# Side chains at a nanobody interface with YneQ

Our target is YneQ from Bacillota, possibly a single domain of it: MAFGISRKELTAWKQKVKAGEVAFLTHFWLDDRFPDCNTVTKAGCIDIQKLVLWGKNYDLPPEWIDQKDGLPHFDLFGEKQKYILEQEGEWQQIERFQL

Our starting binder is a 123-residue nanobody: QLQLQESGPGLVKPSETLSLTCTVSGGSVSDVYFFWSWIRQPPGKGLEWIGHISSGGVTKYNPSLENRVTISVDTSKNQFSLKLSSVTAADTAVYYCARAWAGPGRKETIDYRGQGTLVTVSS

Predicted structure:
């Protein structure tokens, strides 16, 4: 279950993704299968080839790309989440969600 | 590369406990992205999911088997194990250990499987 973001934030992320940027959106998330994780970051880009190449830099298999709603993205959680956000300079999301 | 290798006795007597171990190399049983799973295929039948264990030790079992199944993980040996108690001839099958992956809004999907080991339940 996703929460902790506004509709404006979601729309802004979708616009960046559709423009061909690799863009990041962090939100709260609860899933009983992952009891030690309460946040997830979507890393999305409409250009699947670009997203695949971006993901290879972080050892993210292309098979993990979710294409729900026509917005291809990786779901980043656990140890990879903070590391990738740091490397990509997404410091505001790290601070806001206390990653 | 990731390798999953089943080990354990190939012959088990009725009413006893079937015990198998899966040794993981080229990956970690502690990785939060993965579920460590057991499946089986009885002769001439389809694949049957037995259950899984997460990196945090949380288990889920097939309801038809859950009273007889224990899946455990040993992070120090990078292994996970299956115990199936009170076996009968119906438990004769090829047993596979497997790695599954899941994420937000995604159902569990097996992405790697061992070669399998035949376990025969017979007097």
């Amino acid at each position: 279950m996703a929460f902790g973001i506004s509709r404006k934030e979601l729309t802004a992320w979708k616009q960046k993704v559709k423009a061909g940027e690799v863009a990041f959106l962090t939100h709260f998330w609860l899933d009983d299968r992952f009891p030690d994780c309460n946040t997830v970051t979507k890393a999305g880009c409409i250009d699947i080839q670009k997203l695949v190449l971006w993901g290879k830099n972080y050892d993210l298999p292309p098979e993990w790309i979710d294409q729900k709603d026509g917005l291809p993205h990786f779901d980043l959680f656990g140890e990879k989440q903070k590391y990738i956000l740091e490397q990509e300079g997404e410091w505001q999301q790290i601070e806001r969600f206390q990653l | 590369q990731l390798q999953l290798q089943e080990s354990g006795p190939g012959l088990v007597k009725p009413s006893e406990t079937l015990s198998l171990t899966c040794t993981v190399s080229g990956g970690s049983v502690s990785d939060v992205y993965f579920f460590w799973s057991w499946i089986r295929q009885p002769p001439g039948k389809g694949l049957e999911w037995i259950g899984h264990i997460s990196s945090g030790g949380v288990t889920k079992y097939n309801p038809s088997l859950e009273n007889r199944v224990t899946i455990s993980v040993d992070t120090s040996k990078n292994q996970f194990s299956l115990k199936l108690s009170s076996v009968t001839a119906a438990d004769t099958a090829v047993y596979y250990c497997a790695r599954a992956w899941a994420g937000p809004g995604r159902k569990e999907t097996i992405d790697y499987r061992g070669q399998g080991t035949l376990v025969t339940v017979s007097s």

The site on YneQ combines a loop bearing Arg33, Phe34 and Pro35 with helical Trp64 and nearby Asp75 and Phe77, so it offers both aromatic surfaces and charges. Residues are numbered sequentially along each chain, without an antibody scheme. Every structure and outcome we discuss is computed, not measured.

## 1. Y33V/G103V

In the binder's CDR1, Tyr33 rests against target Trp64, Phe77 and Lys80 and hydrogen-bonds to the backbone of Asp75 and Phe77. In CDR3, the backbone of Gly103 bonds to target Arg33. Changing both to valine is predicted to destabilize the complex.

Val103 adds contacts with target Asp75 and Phe77, but Val33 loses Lys80 and the hydrogen bonds. Those losses may dominate, though the pair cannot be separated here.

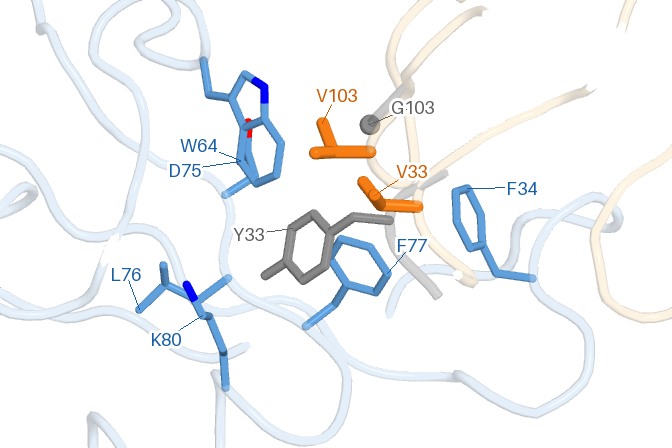
Y33V/G103V near target Trp64, Asp75 and Phe77, with old side chains gray, new ones orange and target residues blue. Each close-up shows one of several predicted models, with close polar atoms joined by dashes; the text goes by what most predictions agree on, which may be fewer bonds.

## 2. F35E

Binder Phe35, in CDR1, lies against target Arg33 and Phe34. Glutamate here is predicted to destabilize the complex severely, and no reliable pose emerges. A possible charge pair with the arginine apparently cannot replace the ring's packing.

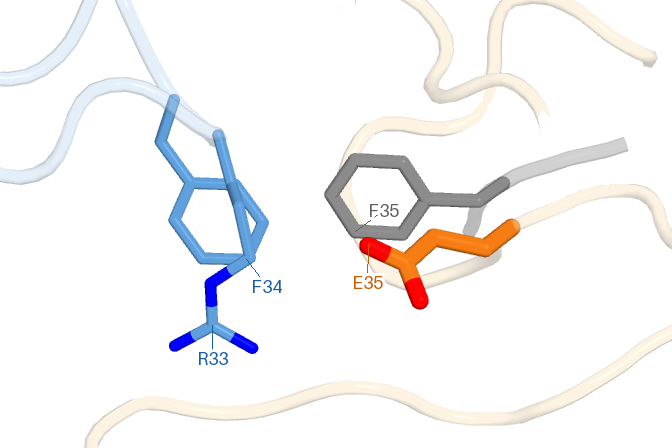
F35E beside target Arg33 and Phe34.

## 3. F34Y

The binder's own Phe34 touches target Trp64. With tyrosine, predicted stability is essentially unchanged, and the start remains the current lead. The ring still meets Trp64, and the hydroxyl seems to add little.

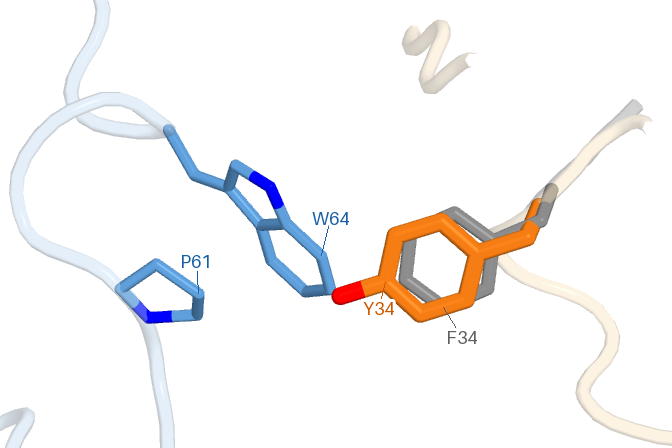
F34Y with target Pro61 and Trp64.

## 4. Y33T/W101F

Binder Tyr33 and Trp101, in CDR3, both lean on target Trp64. Shrinking them together is predicted to destabilize the complex greatly, leaving no dependable model. Lost aromatic surface is a plausible cause, but we cannot divide the blame.

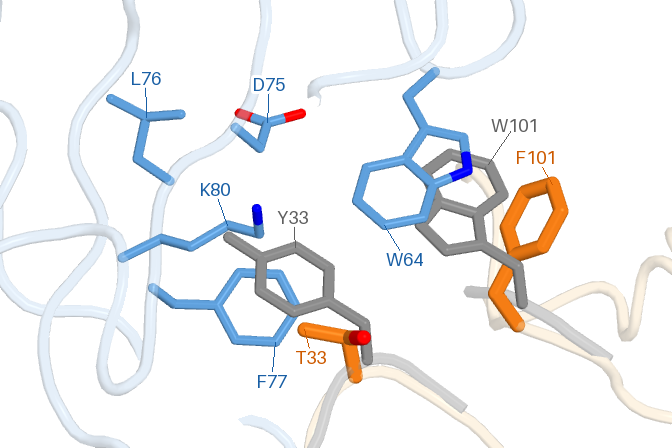
Y33T/W101F laid onto the current lead's pose, near target Trp64, Asp75 and Phe77.

## 5. R106L

Binder Arg106, in CDR3, bonds through its backbone to target Arg33 and also hydrogen-bonds to the backbone of Trp64. The prediction for leucine is a strongly destabilized complex of uncertain geometry. This spot probably needs arginine's reach and hydrogen-bond donors.

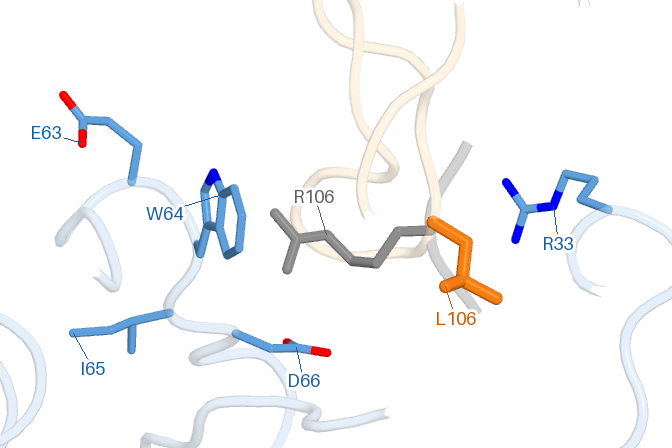
R106L with target Arg33, Trp64 and Asp66.

## 6. Y33E

Now binder Tyr33, which lies across target Trp64 and Phe77, changes alone. Glutamate is predicted to destabilize the complex sharply, and the nanobody cannot be placed with confidence. Trading a ring for a negative charge near target Asp75 likely costs packing and adds repulsion.

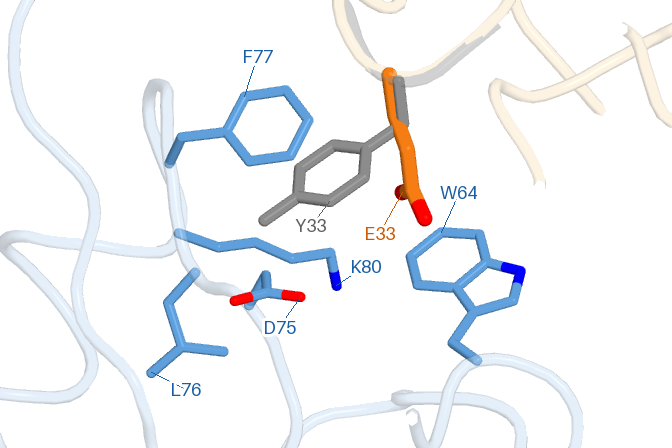
Y33E laid onto the current lead's pose, beside target Trp64, Asp75 and Phe77.

## 7. F35I

We return to binder Phe35, against target Arg33 and Phe34. Isoleucine is predicted to destabilize the complex.

It keeps both partners, but amid small shifts elsewhere, binder Tyr33 loses its bond to the target Asp75 backbone. A hydrophobic group seems to do part of the job, while a flat ring probably fits better.

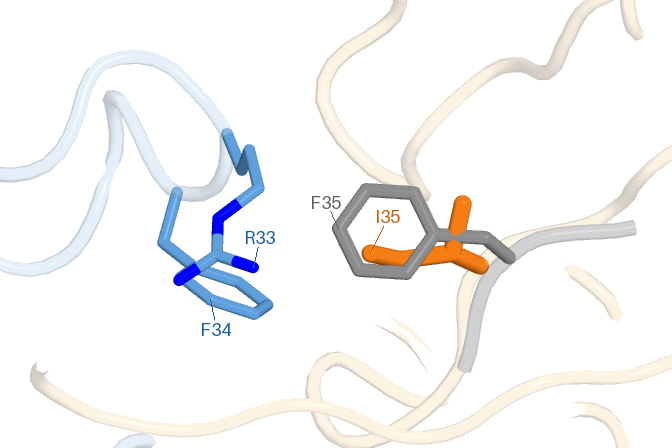
F35I beside target Arg33 and Phe34.

## 8. G103S

Binder Gly103 offers only its backbone hydrogen bond to target Arg33. Serine is predicted to stabilize the complex, and this design becomes the current lead.

Ser103 keeps that bond and contacts target Asp75 and Phe77. Around it, binder Pro104 trades target Asp75 for Phe34, Gly105 bonds through its backbone to target Asp31, and Arg106 forms a salt bridge with target Asp75. A small side chain may settle the loop. Valine brought similar contacts in design 1, which suggests that Y33V was the liability there.

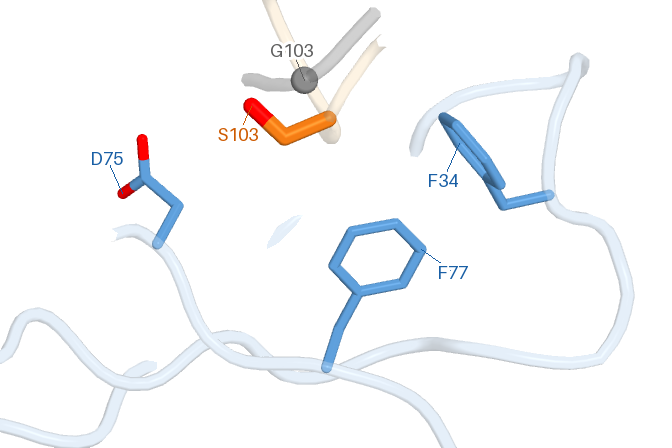
G103S with target Phe34, Asp75 and Phe77.

## 9. G56A

Binder Gly56, in CDR2, has no consistent contact with the target. Alanine is predicted to stabilize the complex, so we carry it forward with Ser103. The new methyl group meets target Pro35, probably adding a little hydrophobic packing, and may also restrain the loop.

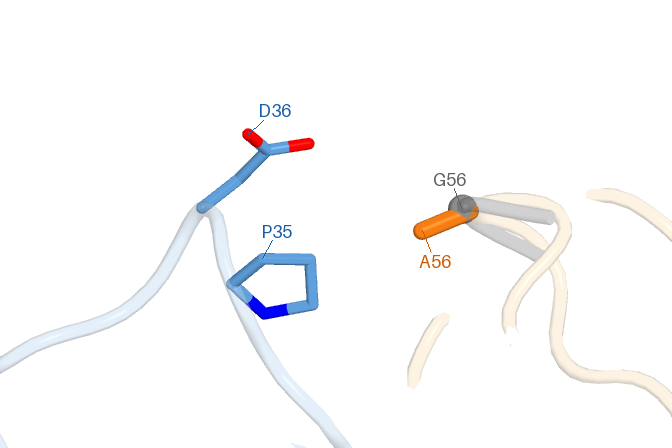
G56A near target Pro35 and Asp36.

## 10. A102L

Binder Ala102, in CDR3, only grazes target Arg33, Phe34 and Phe77. Leucine is predicted to destabilize the complex heavily, with no trustworthy pose. Light contact need not mean spare room, and the larger side chain probably crowds these neighbors.

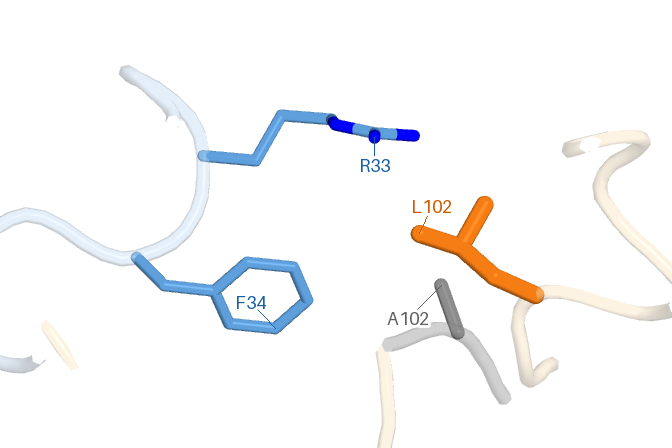
A102L beside target Arg33 and Phe34.

## 11. E108P

Binder Glu108, further along CDR3, makes only glancing contact with target Arg33. Proline leaves predicted stability about where it was, and we keep the current lead.

Pro108 is just as peripheral. Binder Ser103 loses its hydrogen bond to target Asp75 and its packing against Asp75 and Phe77, so those contacts may be dispensable.

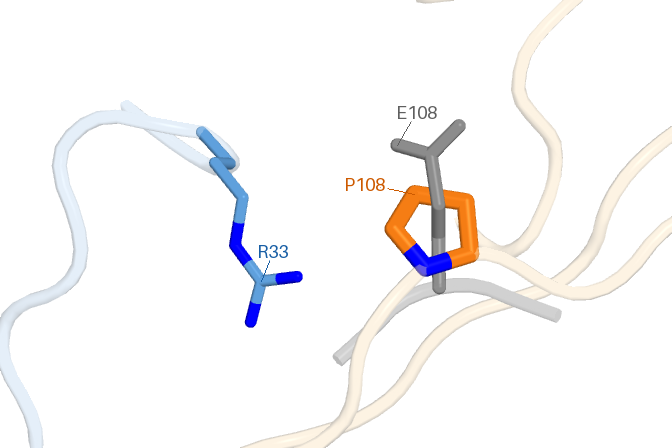
E108P next to target Arg33.

## 12. W101R/A102G

Binder Trp101 sits against target Trp64, while Ala102 brushes target Arg33, Phe34 and Phe77. Together these substitutions are predicted to stabilize the complex, and both join the current lead.

Arg101 still lies against Trp64, and Gly102 keeps the same light contacts. Binder Glu108 now forms a salt bridge with target Arg33, and Pro104 regains target Asp75 as Ser103 lets go of it and of Phe77. Glycine may let the loop reseat, and arginine may suit nearby target Glu63, but neither is tested alone.

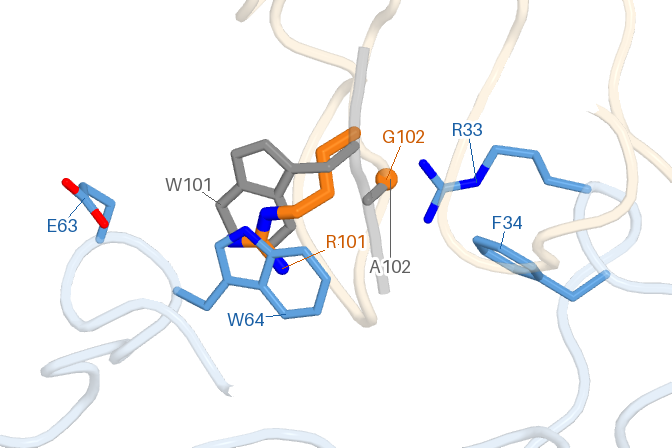
W101R/A102G with target Arg33, Phe34, Glu63 and Trp64.

## 13. V32L/E108T

Binder Val32, in CDR1, touches target Phe77, and Glu108 holds its salt bridge to target Arg33. This pair of substitutions is predicted to destabilize the complex.

Leu32 additionally reaches target Phe34, Cys37 and Gly78, while Thr108 offers Arg33 only a hydrogen bond. The lost charge pair or crowding by leucine could be responsible. Notice that more contacts need not mean a better design.

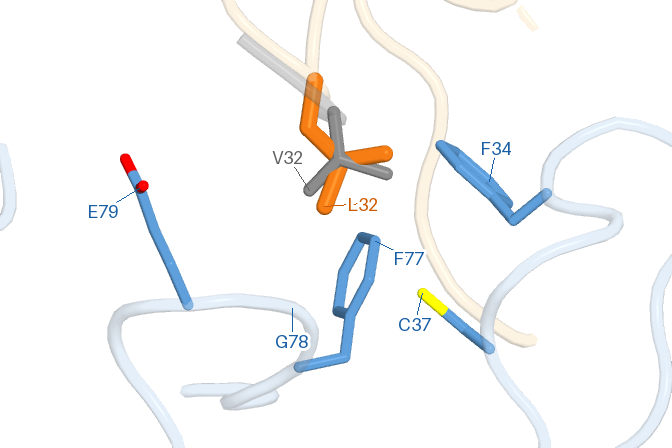
V32L among target Phe34, Cys37, Phe77 and Gly78.

## 14. F35Y

Here we add a hydroxyl to binder Phe35, the ring against target Arg33 and Phe34. The complex is predicted to be greatly destabilized, and no convincing pose remains. Given the glutamate and isoleucine results, we can infer a snug site with little tolerance for a polar tip.

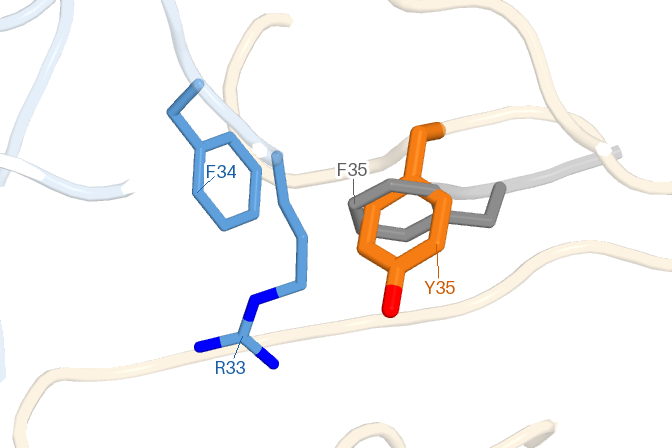
F35Y beside target Arg33 and Phe34.

## 15. Y33D/F35S

In the current lead, Tyr33 contacts target Trp64 and Phe77 and bonds to the Phe77 backbone, while Phe35 covers target Arg33 and Phe34. Replacing both is predicted to destabilize the complex severely, leaving its arrangement unresolved. Small polar groups presumably cannot cover what the rings did.

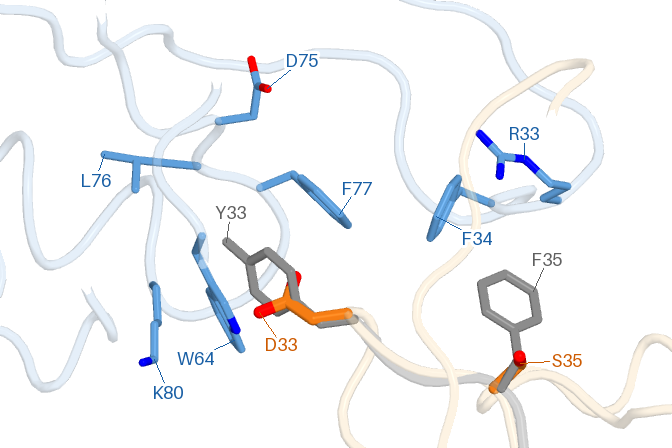
Y33D/F35S laid onto the current lead's pose, with target Arg33, Phe34, Trp64 and Phe77.

## 16. S54Q

Binder Ser54, in CDR2, just skims target Arg33. Glutamine is predicted to destabilize the complex. It extends toward target Phe34 and Pro35 as well, but all these contacts are faint and do not explain the result.

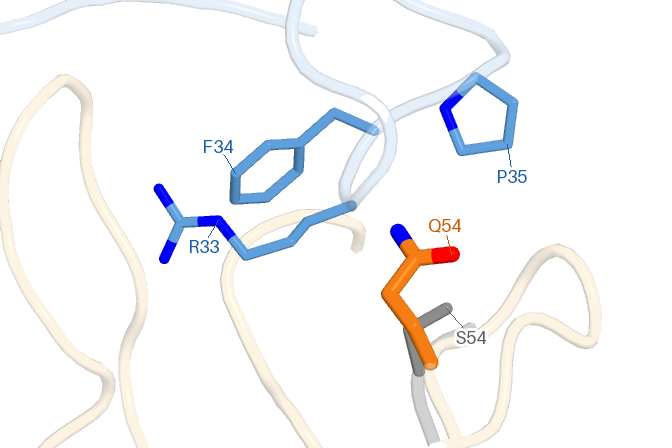
S54Q near target Arg33, Phe34 and Pro35.

## 17. Y33F/E108D

Binder Tyr33 hydrogen-bonds to the target Phe77 backbone, and Glu108 pairs with target Arg33. Removing the hydroxyl and shortening the acid is predicted to destabilize the complex strongly, with no reliable pose to inspect. Both polar interactions may depend on exact reach, though either substitution could account for the loss.

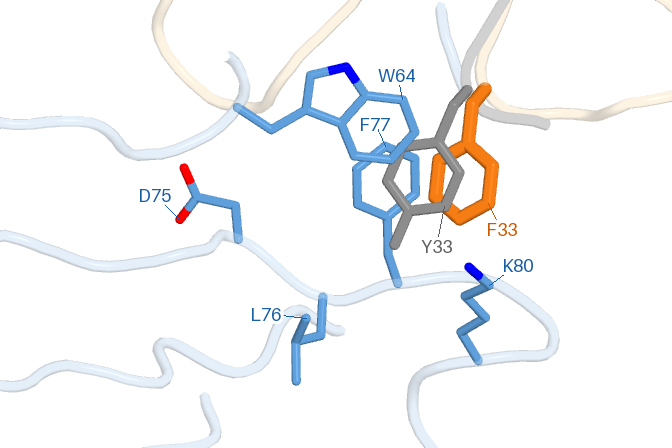
Y33F with target Trp64, Asp75 and Phe77.

## What YneQ wants from a binder

The best overall is design 12, carrying G56A/W101R/A102G/G103S: QLQLQESGPGLVKPSETLSLTCTVSGGSVSDVYFFWSWIRQPPGKGLEWIGHISSAGVTKYNPSLENRVTISVDTSKNQFSLKLSSVTAADTAVYYCARARGSPGRKETIDYRGQGTLVTVSS

Its complex is predicted to be far more stable than the starting one, and its interface is modelled with confidence.

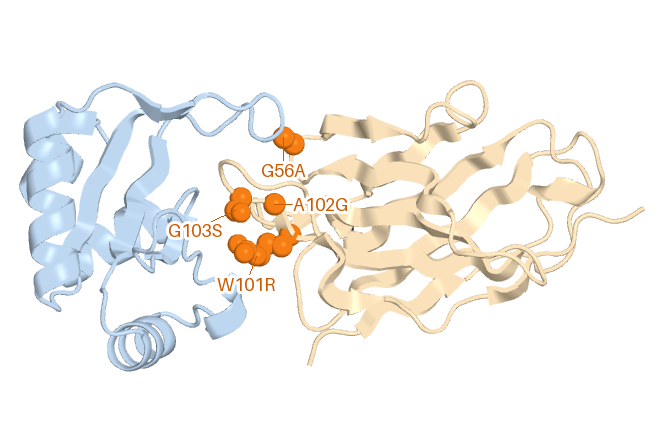
The whole final complex, with the target pale blue, the binder pale orange and side chains that differ from the start as orange spheres.

The predictions favor an aromatic CDR1. They prefer tyrosine at binder position 33, to lie against target Trp64 and Phe77 and bond to the backbone, and phenylalanine at 35, against target Arg33 and Phe34. Binder position 34 accepts either ring. In CDR2, the small hydrophobic Ala56 and Val58 cover target Pro35.

In CDR3, they favor Arg101 and Gly102 as a pair, followed by serine at 103, with Pro104 against target Trp29, Asp75 and Phe77. Long charged side chains complete the final model, where binder Arg106 pairs with target Asp66 and binder Glu108 with target Arg33.

They argue against small or acidic replacements for binder Tyr33, polar groups at 35, extra bulk at 54 or 102, and leucine at 106. Keeping Val32 and Glu108 also looks prudent, though that evidence comes from paired substitutions.